Client: The target is a PqqD family protein from a Xanthomonadales bacterium. Its site mixes greasy side chains with charges and backbone groups that need partners when water is displaced. How can a 91-residue minibinder satisfy both?

The target sequence is: MYQINPKVLKTPVEDGKILLLEPKTGMYYELDETSCHIFQLLSQGETSESIVQKLVENYDVSNHQAEEDYQLFLQQLIEKNIVFEG

The starting binder is: MALENLSEFLKVQVKIVAEELGIDKEKAEEKLEEVDEDLVESFLKNLSKRSSFRDIRYLTMKPVFSLVGLEEKLKNWKPKITIISIGFSIK

Co-folded model of the target and the binder:
């Protein structure tokens, strides 16, 4: 189960994007609109299996491609201390 | 949104600016003690201005550059822009 780091500050910016501020590293990150949707699902406690299924349902993508893209995205969030496995 | 987390964030920003722009380490450490509620409030006010990422990054850094005495260097400062994106097989 993955959880959003509660120390990360989130604020909306233009064009449906979100700015993330990570206080341990002092880094600013931007999530594009599609990535914000996935991030919202994570924040709601959705499982990785459920998130991948929703990607397949809402986008023109195979299950294999959705799984790969999601895992790469999730890995970035973990590496940047935005998400952790709880 | 917790004031503690923002204070921590701002202290890291002071350290980053000091290192990047060659401010003496002892002087930079003194400036960390000057990170207070007024600085956090100024940062938050600038953060809420609903603009592009680039503009917000510059606006929120104004109080940090002012604190370390390098206000004139902000206009020529070129911060790294980092975007996190899911793969582009999805549209």

Consultant: It begins by laying helices against the target's strands, around L21 and Y28, while its tail pairs with the backbone of target E30 and runs on toward the helix bearing F73. All structures and binding effects here are computed, and none is measured. Each design is compared with the incumbent, the best so far.

Client: Does E8R/F9W weaken or strengthen the binder's grip?

Consultant: It greatly weakens the predicted grip. In the binder's first helix, E8 rests on target P23, whereas R8 brings a positive charge near target K7. W9 covers the same patch as F9, target L21, E22, P23, G26 and Y28. Repulsion and a bulkier ring could both contribute.

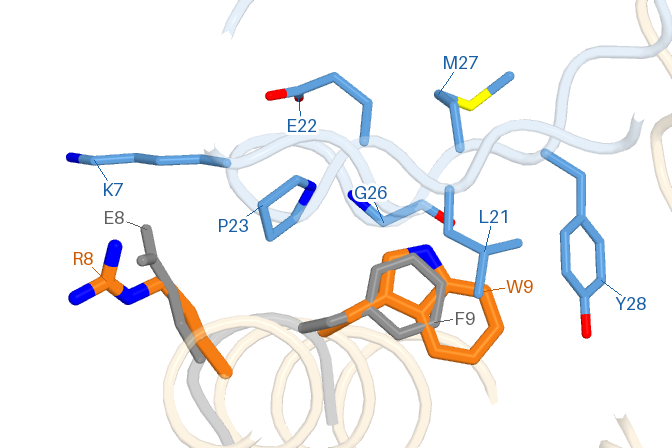
E8R/F9W near target K7, L21, P23 and Y28, with old side chains gray, new ones orange and target residues blue. Dashes in these pictures mark polar contacts in a single prediction; the discussion ignores those that don't recur across predictions.

Client: Which way does affinity move with F9A/L47F?

Consultant: Downward, in the prediction. Binder A9 keeps only target P23 from the ring's patch. In the third helix, F47 spreads beyond the leucine's partners to target K10, L19 and Y28, but that apparently cannot repay the lost ring. The starting design stays.

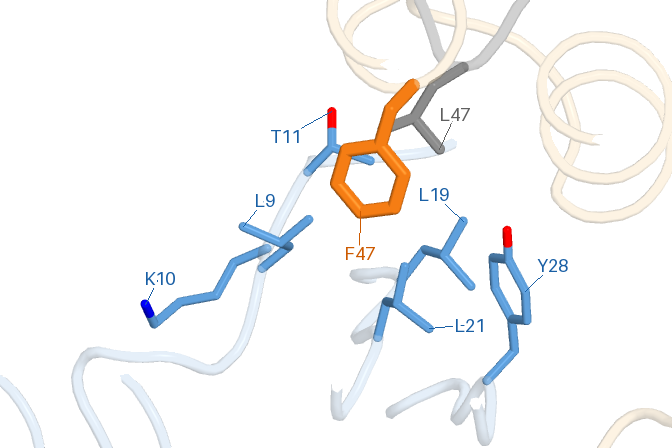
L47F beside target L9, T11, L19, L21 and Y28.

Client: Does V12T/R57Y improve affinity?

Consultant: Yes, predicted affinity improves, making this the incumbent. Binder V12 simply leans on target G26. Threonine, similar in shape but bearing a hydroxyl, keeps that contact, adds target T25 and hydrogen-bonds to the backbone of target P23. In the fourth helix, Y57 meets target Y28 as the arginine does, and binder M61 joins it. Either substitution could be responsible.

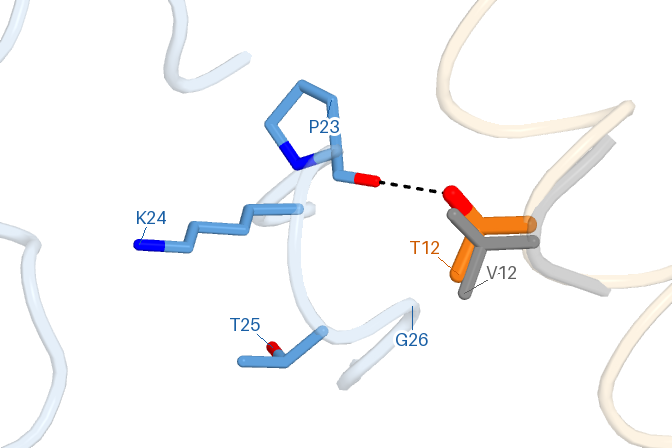
V12T beside target P23, K24, T25 and G26.

Client: Does S48I/S89A sacrifice binding strength?

Consultant: Yes, a great deal of predicted strength. Neither serine has much contact to lose. Binder I48, in the third helix, just grazes target T11, and A89, in the tail, gives up a faint touch on target Y59. Elsewhere, binder L47 leaves target L21, but the contacts poorly explain so large a fall.

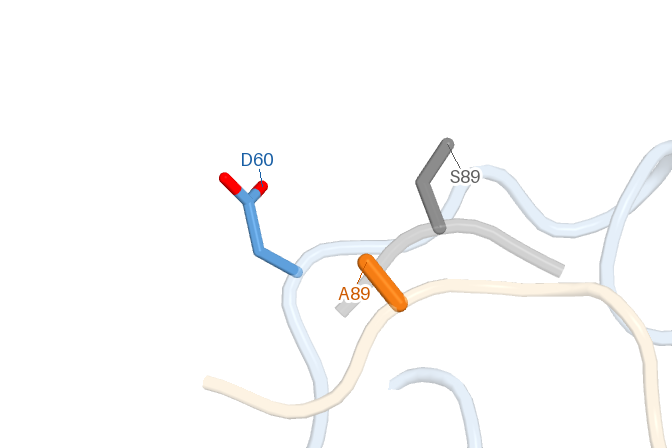
S89A shown with target D60.

Client: Is the grip weaker or stronger with I56M/I81F?

Consultant: Neither; the predicted grip is essentially unchanged, so the incumbent stays. In the fourth helix, M56 trades the isoleucine's contact with target V13 for a brush against L19. In the binder's strand, F81 sits more fully on target Y28. A loss and a gain may cancel.

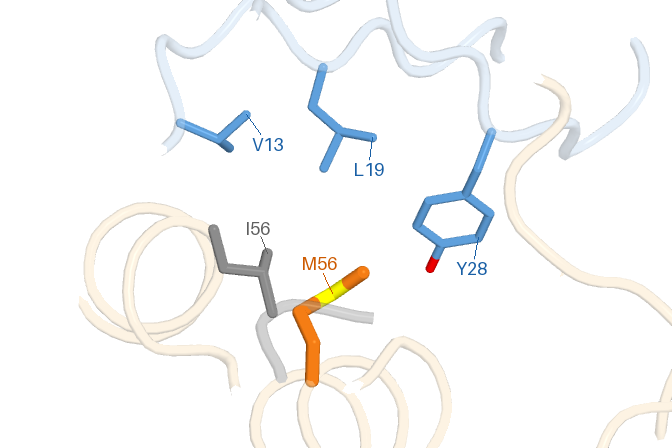
I56M near target V13, L19 and Y28.

Client: Where does I16L/S52I take affinity?

Consultant: Sharply downward, as modelled. Binder L16, in the first helix, settles closer on target G26, and loop residue 52 only skims target E14 either way. The damage may be indirect: binder T60 loses its hydrogen bond to target Y28, and binder M61 and F53 leave target Y28 and E30, respectively.

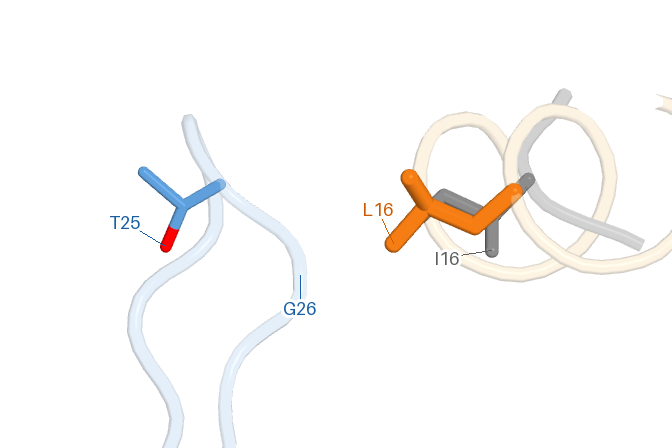
I16L beside target T25 and G26.

Client: Is affinity improved by L6Y/E8D?

Consultant: No, computed affinity is steady, and neither is kept. Binder Y6 extends the leucine's contact with target L9 to L21 and P23, and hydrogen-bonds to the target backbone. However, the shorter D8 loses the glutamate's salt bridge to target K7, and binder T12 loses its bond to target P23. The exchange seems even.

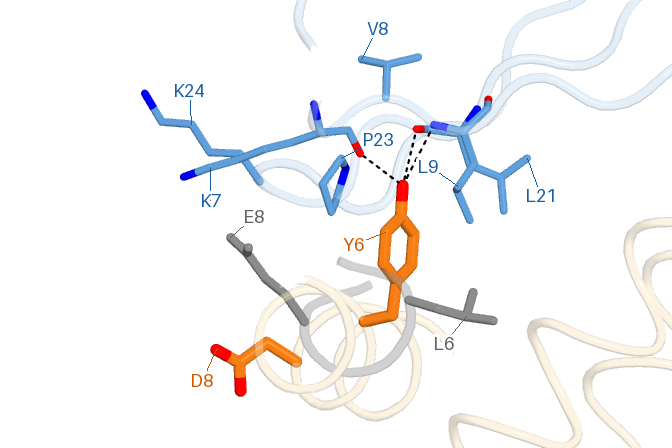
L6Y/E8D near target K7, L9, L21 and P23.

Client: Is strength sacrificed with Q13S/K80R?

Consultant: Yes, the predicted loss is large. Binder Q13 hydrogen-bonds to the backbone of target G26, while the shorter serine bonds to target Y28 instead. Just before the binder's strand, R80 keeps its backbone pairing with target Y28 and adds M27. Binder N5 and L6 leave target L9, so the first helix may have shifted unfavorably.

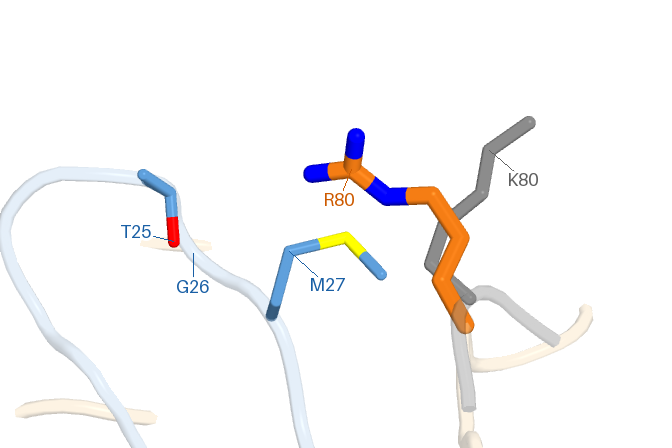
K80R beside target T25, G26 and M27.

Client: Does N5L/I83R loosen or tighten the grip?

Consultant: The predicted grip tightens, and both join the incumbent. Binder L5 keeps the asparagine's partners, target K7 and L9, offering them a greasier surface. In the strand, I83 hardly reaches target E30, whereas R83 forms a salt bridge with it. Binder F53 also moves off target Y28 and onto V13, K17 and I18. Charge pairing is a plausible contributor, though it is not isolated.

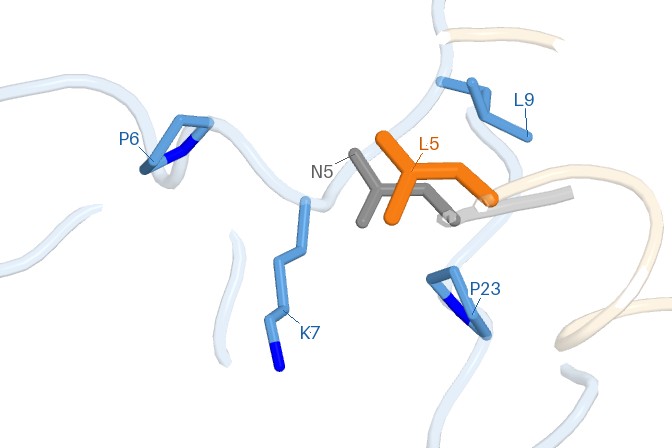
N5L near target P6, K7, L9 and P23.

Client: In which direction does I84L/S85P move affinity?

Consultant: Nowhere; predicted affinity stays put, as does the incumbent. Binder I84 nestles among target Y29, L31, F73, Q76, L77 and K80. Leucine loses F73 and L77 but keeps the backbone pairing with target E30. P85 gives up the serine's backbone bond to target Q76. Together, these losses appear tolerable.

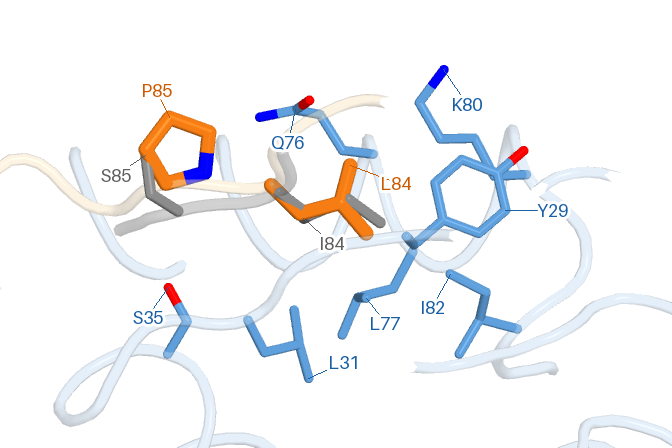
I84L/S85P among target Y29, L31, S35, Q76, L77 and K80.

Client: Does L5T/F9Y improve affinity?

Consultant: No, modelled affinity drops steeply. Binder T5 keeps target K7 and L9 and adds P23, while Y9 gains a hydrogen bond to target Y28 and loses E22. Burying hydroxyls may cost more than that bond returns. Tryptophan, alanine and tyrosine at binder position 9 all appear in poorer designs, though always alongside another substitution.

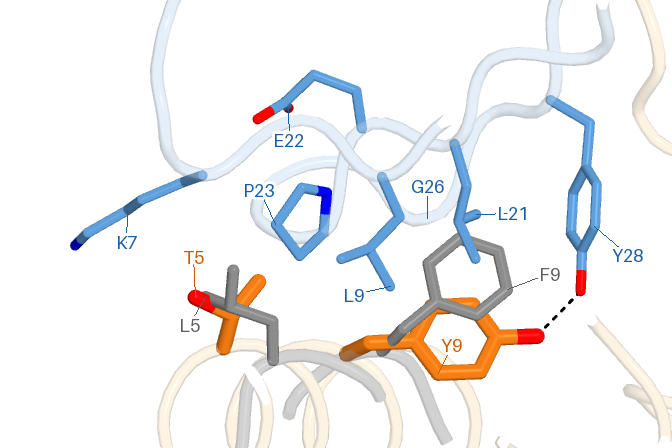
L5T/F9Y near target K7, L9, L21, P23 and Y28.

Client: Does I81F/S89I cost binding strength?

Consultant: Yes, predicted strength falls. Binder I81 now spans target Y28 and E30, and phenylalanine keeps only Y28. I89 finds target T34, but binder F53 slips off target V13, K17 and I18. F81 also appears in the neutral I56M/I81F design, so the ring alone is not clearly to blame.

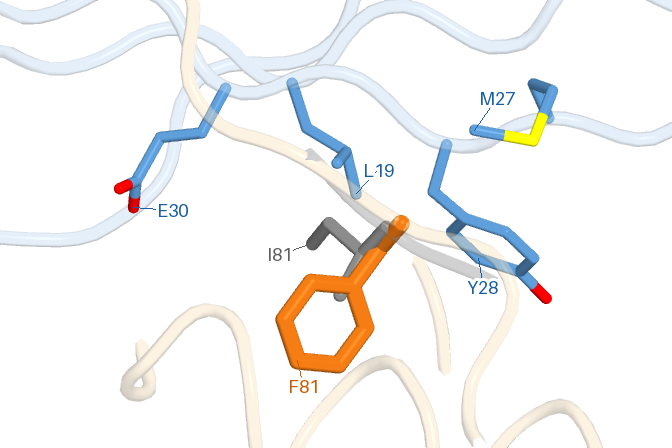
I81F near target L19, M27, Y28 and E30.

Client: Does S51Q/S52N weaken or strengthen the grip?

Consultant: It weakens the computed grip. Binder Q51 preserves the loop's backbone bond to target E14, and N52 makes fuller contact there. Yet neighboring F53 again leaves target V13, K17 and I18, and binder R83 approaches the like charge of target K17. Longer side chains may unsettle this loop.

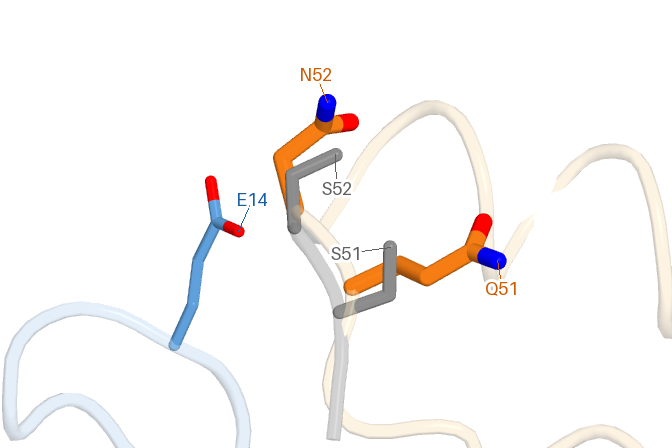
S51Q/S52N beside target E14.

Client: Which way does affinity go with S52Y/K80F?

Consultant: Far downward, by prediction. Binder Y52 lies against target E14, which the serine hardly touches. Binder F80 gains target M27 but loses the backbone pairing with target Y28, and binder F53 is displaced once more. The added aromatic contacts seem a poor exchange for those anchors.

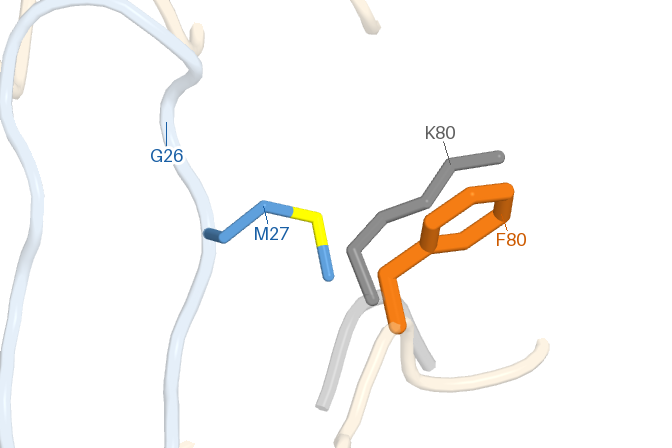
Binder K80F beside target G26 and M27.

Client: Does affinity improve with T82E/S85P?

Consultant: Yes, it is predicted to improve, and this becomes the incumbent. Binder E82 keeps the threonine's backbone bonds to target Y28 and E30, drops M27 and forms a salt bridge with target K80. P85 again gives up the bond to target Q76, while binder I86 gains target I38. Since P85 also appears in a neutral design, the salt bridge is the likelier cause, though the two are not separated.

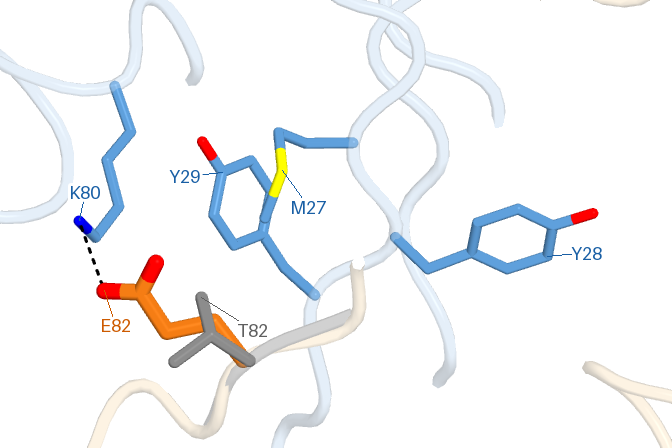
T82E near target M27, Y28, Y29 and K80.

Client: Does K80P/I84P sacrifice strength?

Consultant: Yes, the modelled loss is severe. Binder P80 keeps its backbone bond to target Y28 and adds contact with M27. P84 touches the same pocket as isoleucine but loses the backbone bonds to target E30 and S35. Proline has no amide hydrogen to donate, which probably breaks the strand pairing here. Binder F53 also shifts.

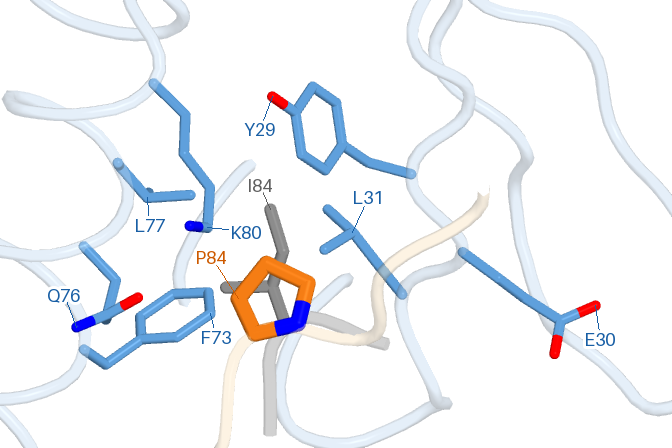
I84P among target Y29, E30, L31, F73, Q76, L77 and K80.

Client: Is the grip weakened or strengthened by I81V/F88K?

Consultant: Weakened, in the prediction. Binder V81 retains target Y28 and E30. In the tail, F88 lies against target L55, Y59, V61 and D69, with a backbone bond to D69, whereas lysine merely brushes that aspartate. Uncovering this largely hydrophobic patch is the likelier cost.

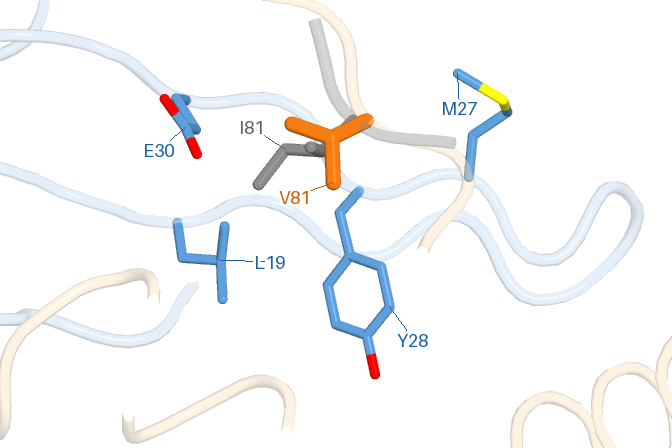
I81V near target L19, M27, Y28 and E30.

Client: Where does affinity move with L47I/F53Y?

Consultant: Downward, as computed. Binder I47 keeps target T11 and L21 and adds a backbone bond to T11. Binder F53 contacts target V13, K17, I18, L19 and E30, but tyrosine retains only E30. Its hydroxyl may fit badly in that greasy recess.

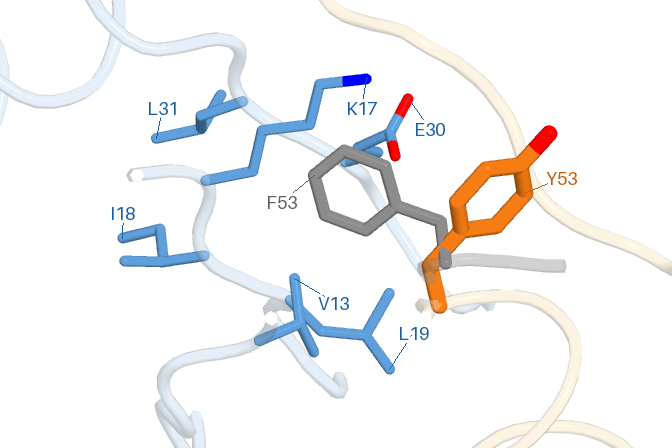
F53Y near target V13, K17, I18, L19 and E30.

Client: Which design is best overall?

Consultant: The one carrying N5L/V12T/R57Y/T82E/I83R/S85P. It is predicted to bind far better than the start, and its modelled interface is confident.

Its sequence is: MALELLSEFLKTQVKIVAEELGIDKEKAEEKLEEVDEDLVESFLKNLSKRSSFRDIYYLTMKPVFSLVGLEEKLKNWKPKIERIPIGFSIK

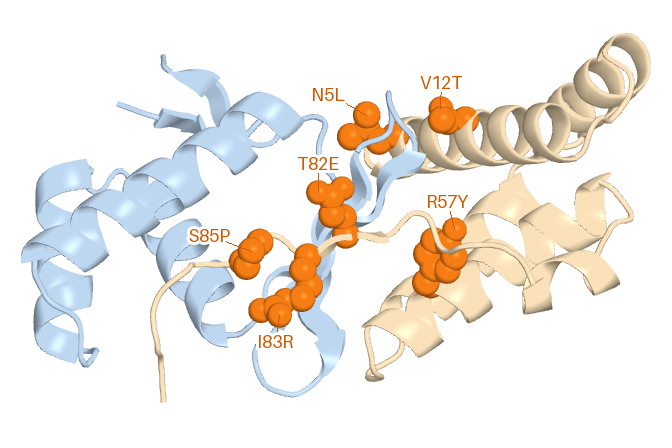
The whole final complex, with the target pale blue, the binder pale orange and side chains that differ from the start as orange spheres.

Client: What does this target want from a binder?

Consultant: The predictions favor hydrophobic anchors with polar partners around them, although paired substitutions leave individual credit uncertain. They favor phenylalanine at binder 9 over target L21 and P23, at 53 against target V13 and L19, and at 88 against target L55 and Y59. Binder 84 suits isoleucine or leucine beside target Y29 and L31, and binder 57, 60 and 61 gather around target Y28.

They also favor intact backbone pairing from binder 80, 82 and 84 to target Y28 and E30. Around it, the best design offers glutamate at 82 to target K80 and arginine at 83 to target E30 and D32, with its final salt bridge going to D32. Threonine at binder 12 and glutamine at 13 serve the backbone of target P23 and G26.

The predictions disfavor replacing the phenylalanine anchors, even with tyrosine, putting positive charge near target K7, enlarging binder S52, and placing proline at 84, although it is accepted at 85. Extra contact seems to count for little when it displaces an anchor or breaks the backbone pairing.